The target was a DUF4304 domain-containing protein from Exiguobacterium.

Target sequence: MRSIRFLYIFELNDVKENLMLSQQRKDMITILKREVVPYLRSQQFQGSFPHFRRLQSDQIDLITFQFNRHGGSFIIELAQASAAGFQTYWGEQITPQKMTAHDVDVDARRRLGSHSSYEDGIWFSYESAQSEQDYIRVAQQVIASFEQDVSHGAKK

Starting minibinder sequence: MSRWDWYDPDESEEEEELAERFDRIARRAGPRIRRVLHRIYEDYRVYLRRTGVKWSGGDGEEAWSFLQRVAAEKARRHGVDPEEVLRLLREVR

Structure prediction before any mutation:
Amino acid sequence: MRSIRFLYIFELNDVKENLMLSQQRKDMITILKREVVPYLRSQQFQGSFPHFRRLQSDQIDLITFQFNRHGGSFIIELAQASAAGFQTYWGEQITPQKMTAHDVDVDARRRLGSHSSYEDGIWFSYESAQSEQDYIRVAQQVIASFEQDVSHGAKK
Amino acid sequence: MSRWDWYDPDESEEEEELAERFDRIARRAGPRIRRVLHRIYEDYRVYLRRTGVKWSGGDGEEAWSFLQRVAAEKARRHGVDPEEVLRLLREVR
Repeated sequence: MRSIRFLYIFELNDVKENLMLSQQRKDMITILKREVVPYLRSQQFQGSFPHFRRLQSDQIDLITFQFNRHGGSFIIELAQASAAGFQTYWGEQITPQKMTAHDVDVDARRRLGSHSSYEDGIWFSYESAQSEQDYIRVAQQVIASFEQDVSHGAKK
Repeated sequence: MSRWDWYDPDESEEEEELAERFDRIARRAGPRIRRVLHRIYEDYRVYLRRTGVKWSGGDGEEAWSFLQRVAAEKARRHGVDPEEVLRLLREVR
């Protein structure tokens, strides 16, 4: 369970710290499901955390939440594909109903807050959160960022 | 910076081991190759999840064949030496 990746990324080997980071992530996910997912539903996105999809007439908009394994932050992967379905880089055919942003070639995805796969986008940080309101503040940042996004934002 | 979490809530022990091996080789790579390794890892992880191929079990040859193909394509696309990338990836096998 305790993997070398904890040692690699943080260079720390503290079981208490790992448990604390795991609980923060759970709290953040709980609040995202409560505060952000209803917003995504209101924007016609379907699916379940962490993968969401919105079928348009000729395309499908894809969202995937991706968490920092060492805790404290997450990013949101965005992609678009043909509404007819998608063939993965390795040749698998995936139906629109089962597609996720991760099925799109990583070079063709982007992160919320960026315009290309080369850019980092917004790192939504909950590292300093100490109360439910702090997590809610992060969720509000997510919604605000979606509202301004050119392809996955609110319908005009 | 290695803050990105290649974490999936349903991650298995085999998937965790894969991430550990990629992390190990990524530490020894320069920034350009590290970025390419991240892109290879992302595609490989999704492939394994979707297909059920067991990279550490009886499907090792199939998994390695896919990894070589994706690695060559990503290295070429991003202007890095494919042989250097493949050399590092042999440690993931």

All structures and binding effects described here were computed, not measured.

The first mutant combined D5S, Y7D and R69Y. In the binder's N-terminal loop, D5 brushed target residues F67 to H70, and Y7 lay against target R25, F67 and R69; binder R69, in helix 3, grazed target Y89 and W90. The changes were predicted to be harmless, and the starting design remained the current lead. In a shifted pose, D7 formed a salt bridge with target R25, S5 met target R69, and Y69 met target Y89. Losses elsewhere, including V46 against target W90, may have offset these gains.

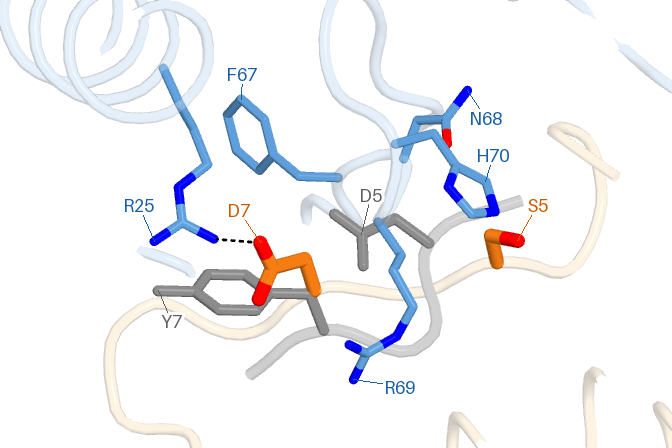
D5S and Y7D near target R25, F67 and R69, with old side chains gray, new ones orange and target residues blue. Dashes in these pictures mark polar contacts in a single prediction; the discussion ignores those that don't recur across predictions.

Next came R3W, W4F and R77E. Loop residue R3 had no lasting partner and W4 skimmed target R69, while R77 in helix 3 formed salt bridges with target D105 and D107. Predicted binding hardly moved, and the changes were not kept. W3 and F4 added little, and E77 lost both bridges, suggesting that they were dispensable.

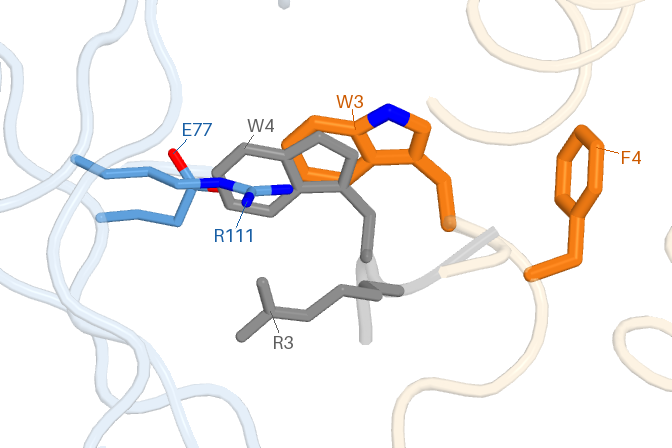
R3W and W4F near target E77 and R111, with the old binder superposed on the new pose.

W4K and D5K replaced loop residues lightly touching the region around target R69, and K74N replaced a helix 3 lysine paired with target D105 and D107. This mutant was a poorer predicted binder. It could not be placed reliably, so repulsion from target R69 and loss of the lysine's salt bridges were only possible explanations.

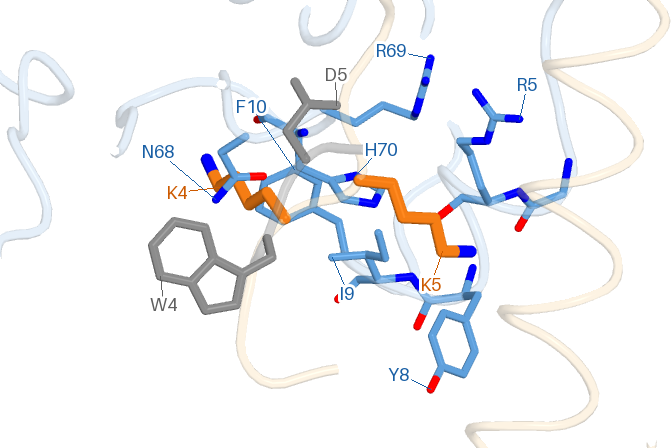
W4K and D5K, overlaid on the lead's pose, near target N68, R69 and H70.

Another mutant carried R3Y, D23E and R39Q. Neither R3 nor helix 1 residue D23 had a regular partner, but R39 in helix 2 touched target V106 and paired with D107. The set was predicted to be harmless and was left behind. Y3 reached target R111, E23 grazed target H70, and Q39 kept both partners, so a hydrogen bond apparently could stand in for the salt bridge.

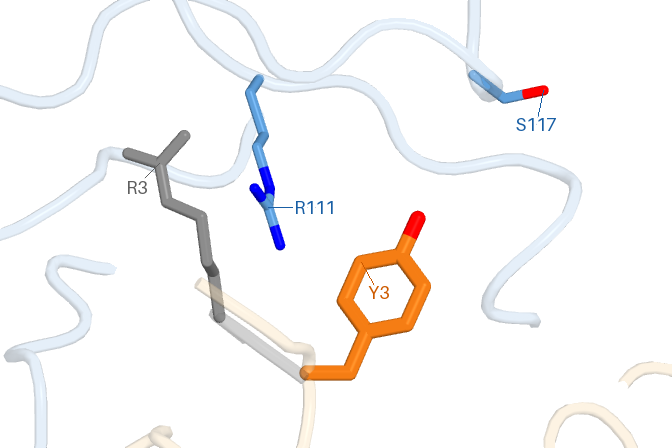
R3Y near target R111 and S117, with the old binder superposed on the new pose.

E13P, R45F and Y47R altered a helix 1 residue outside the interface and two in helix 2: R45 brushed target H102, and Y47 rested on target W90. Together they were predicted to be harmful. No dependable pose emerged; arginine may have suited the tryptophan less than an aromatic ring did, or proline may have disturbed the helix.

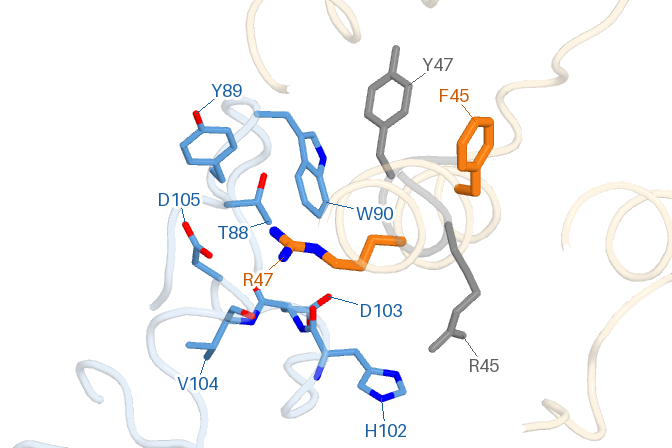
Y47R and R45F, overlaid on the lead's pose, near target Y89, W90 and H102.

R3A, E16D and D23Y changed loop and helix 1 residues that had no steady hold on the target. The prediction was roughly neutral, and the current lead stayed. That was plausible for positions outside the interface, although an uncertain pose left the new contacts unknown.

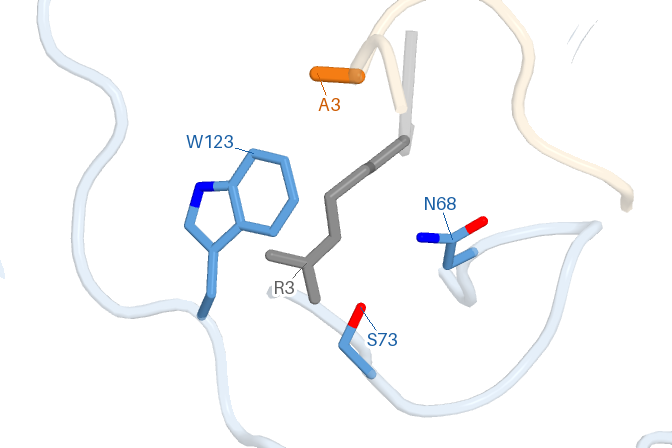
R3A, overlaid on the lead's pose, near target N68, S73 and W123.

A29V was paired with V46A. A29 sat in a loop without target partners, whereas V46 in helix 2 nestled against target W90 and H102. The result was a poorer predicted binder with no trustworthy pose. Alanine may have left a gap beside those rings, though A29V could also have contributed.

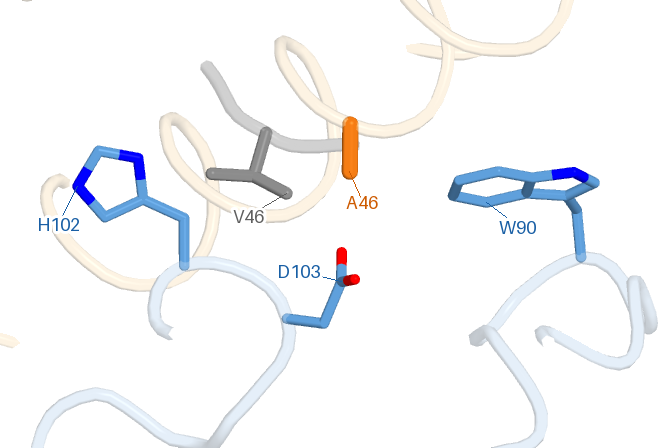
V46A beside target W90, H102 and D103.

V46L enlarged that same valine, while R77D removed the arginine paired with target D105 and D107. The pair was predicted to be harmful, and the pose was unresolved. Because an acid at position 77 had been tolerated earlier, suspicion fell on leucine, perhaps too bulky for a site that suited valine.

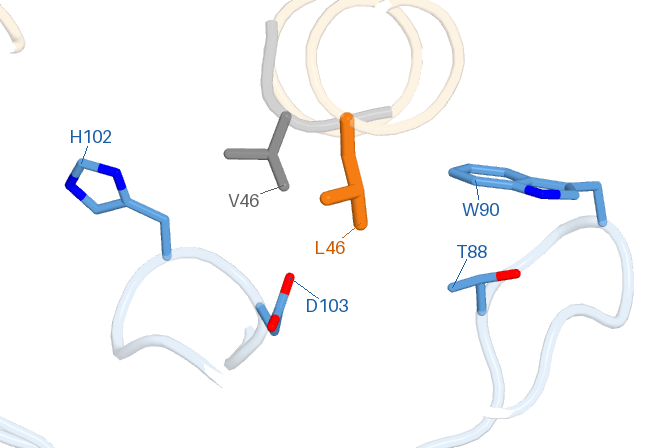
V46L beside target T88, W90, H102 and D103.

W6E, D8L and E42F followed. W6 made a backbone hydrogen bond to target R69, and its loop neighbour D8 had no stable contact. E42 in helix 2 hydrogen-bonded to target Q66, touched V106 and formed a salt bridge with R109. This mutant was a better predicted binder and became the current lead. The pose shifted, with F42 lying against target Q66, H102, V106 and R109. E6 paired with target R111 despite nearby target E77, and L8 brushed target H102. A ring covering this partly nonpolar patch may have outweighed the lost salt bridge, but no change was tested alone.

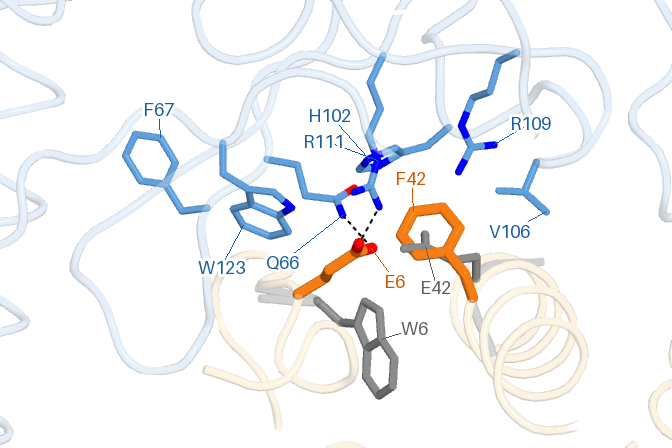
W6E and E42F among target Q66, H102, V106, R109 and R111.

On this new background came R3L, E6Y and F42E. R3 now paired with target D120 and touched W123, E6 paired with target R111, and F42 covered the patch around target V106. The combination was predicted to be harmful. L3 and Y6 gave up the loop's salt bridges to those partners, while E42 regained one with target R109 but lost Q66 and H102. This supported a preference for phenylalanine without isolating it.

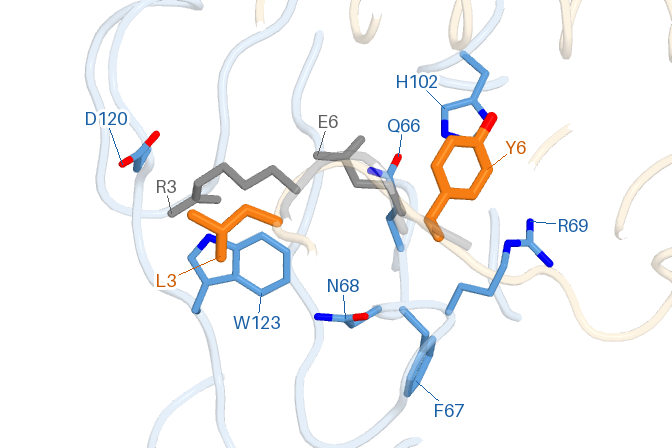
E6Y and R3L near target Q66, R69, D120 and W123.

D5E altered a loop residue hydrogen-bonded to target R69 and H70, and F66L altered a helix 3 residue lying against target Y89 and W90. The pair was predicted to be harmless but was not adopted. As the pose shifted, E5 moved to target W123. L66 kept both aromatic partners, suggesting that another hydrophobic side chain could serve there.

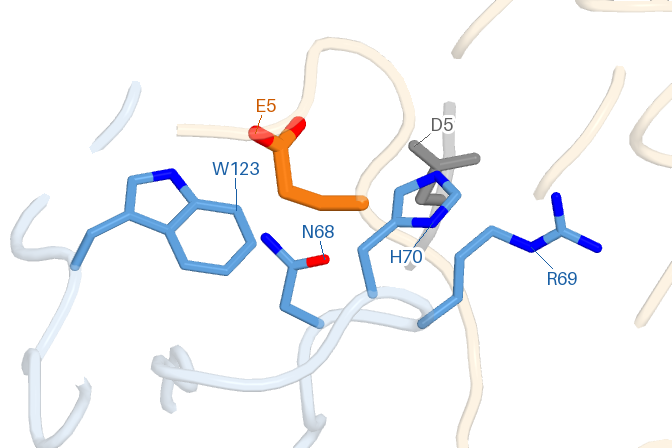
D5E near target N68, R69, H70 and W123.

E6W, D43Y and R50N were then combined. E6 paired with target R111. In helix 2, D43 hydrogen-bonded with target Y89 and V106 while sitting near D105, and R50 touched target W90 and bridged to D103. This mutant was a far poorer predicted binder. Without a reliable pose the cause stayed open, but tyrosine may have crowded position 43, or asparagine may have been too short and polar at 50.

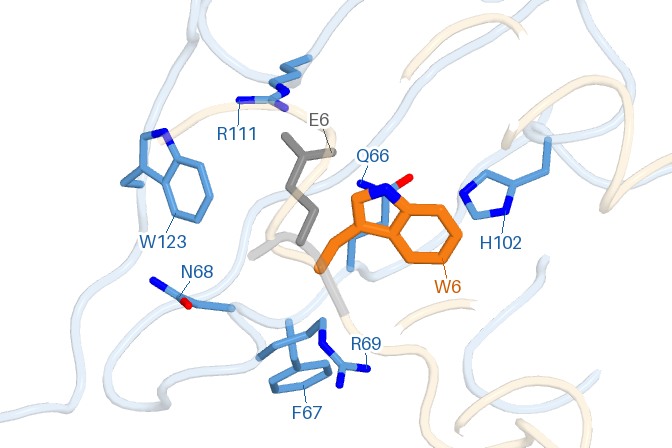
E6W near target Q66, F67, H102 and R111.

Another mutant joined Y7F, L8D and A29V. Y7 lay against target R25, F67, N68 and R69, L8 grazed target H102, and A29 still had no partner. These changes were predicted to be harmful. F7 kept most of the tyrosine's contacts, D8 only skimmed target P50, H51 and H102, and V29 stayed unengaged. Elsewhere, F42 lost target Q66. A charge at position 8 may have been unfavourable, though the contacts did not single out a cause.

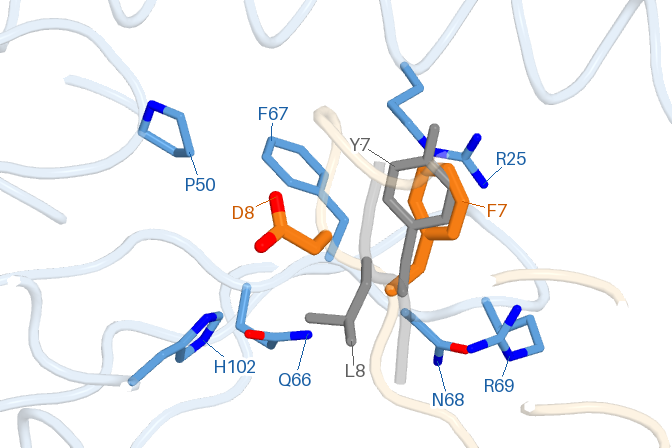
Y7F and L8D near target R25, P50, F67 and H102.

E6W was also tried with R50L, replacing the residues that formed salt bridges with target R111 and D103, respectively. The pair was predicted to be helpful, and this mutant became the current lead. In a shifted pose, W6 made only glancing contacts, L50 settled against target E92 and I94, and binder R49 took over the bridge to target D103. Leucine plausibly suited the nonpolar I94. Since E6W appeared here too, the earlier large loss more likely arose from D43Y or R50N.

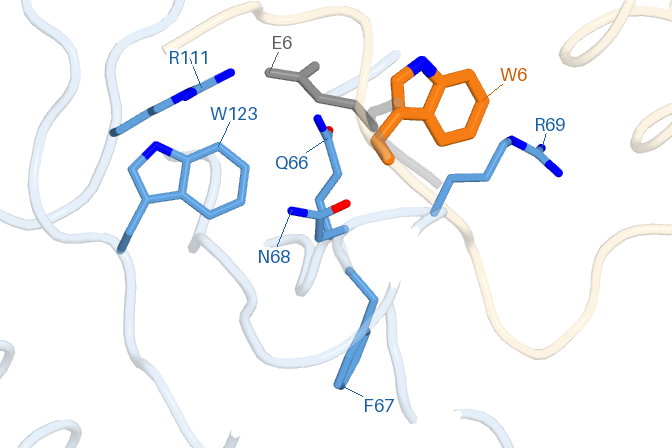
E6W beside target Q66, F67, N68 and R69.

R3W, Y7E and R39K were made on that design. R3 paired with target E77 but lay against the like-charged target R111. Y7 rested on target R25, F67 and R69, and R39 touched target V106 and paired with D107. A better predicted binder resulted and took over as the current lead. E7 formed salt bridges with target R25 and R69 while keeping its backbone hydrogen bond to F67. K39 bridged to both target D105 and D107, and W3 had no lasting contact. Better charge matching probably helped, although the credit could not be divided, and the similar Y7D had belonged to a neutral mutant.

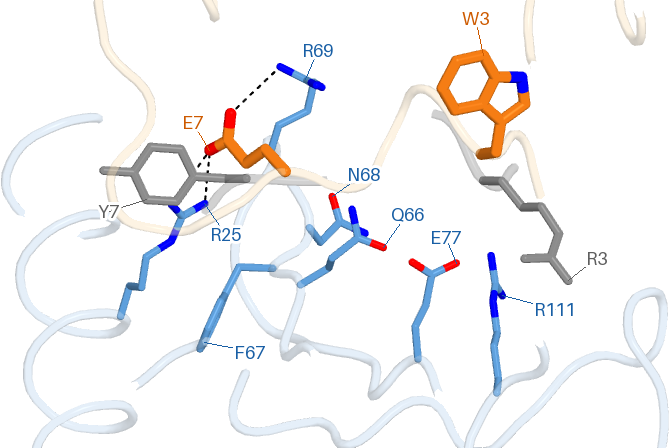
Y7E and R3W near target R25, F67, R69, E77 and R111.

This was the best design overall, a far better predicted binder than the start, with a confidently modelled interface. It carried R3W, Y7E, D8L, R39K, E42F and R50L, with tryptophan restored at position 6.

Final sequence: MSWWDWELPDESEEEEELAERFDRIARRAGPRIRRVLHKIYFDYRVYLRLTGVKWSGGDGEEAWSFLQRVAAEKARRHGVDPEEVLRLLREVR

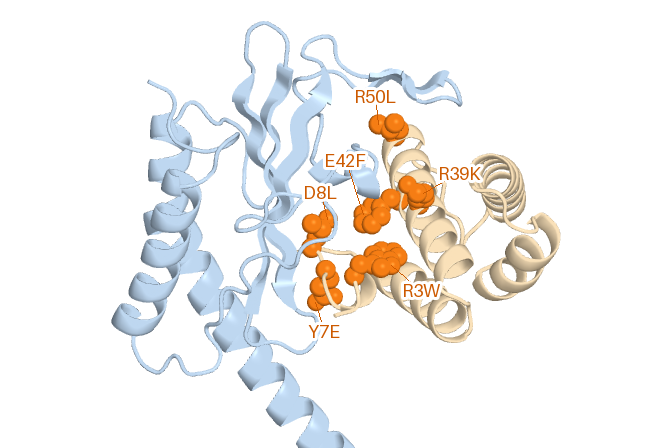
The final complex, with the target pale blue, the binder pale orange and side chains that differ from the start shown as orange spheres.

The predictions favoured a binder that held this target through its N-terminal loop and helix 2. In the loop, that meant an acid at position 7 between target R25 and R69, with backbone hydrogen bonds to target F67 and R69. Nonpolar residues flanked it in the final model: W6 spread over target F67, I75 and W123, L8 met target H51 and H102, and P9 met target F49 and P50.

Along helix 2, the favoured pattern was an aromatic ring at 42 against target H102, V106 and R109, valine at 46 and tyrosine at 47 against target W90, and leucine at 50 beside target I94. Binder D43 supplied a hydrogen bond to target Y89, and positive side chains at 35, 39 and 49 matched target D103, D105 and D107.

The predictions argued against acids at 8 or 42, resizing V46, arginine at 47, a bulky residue at 43 alongside asparagine at 50, and lysines at 4 and 5 combined with loss of K74. Because every mutant carried several changes, each of these preferences remained an inference from combinations.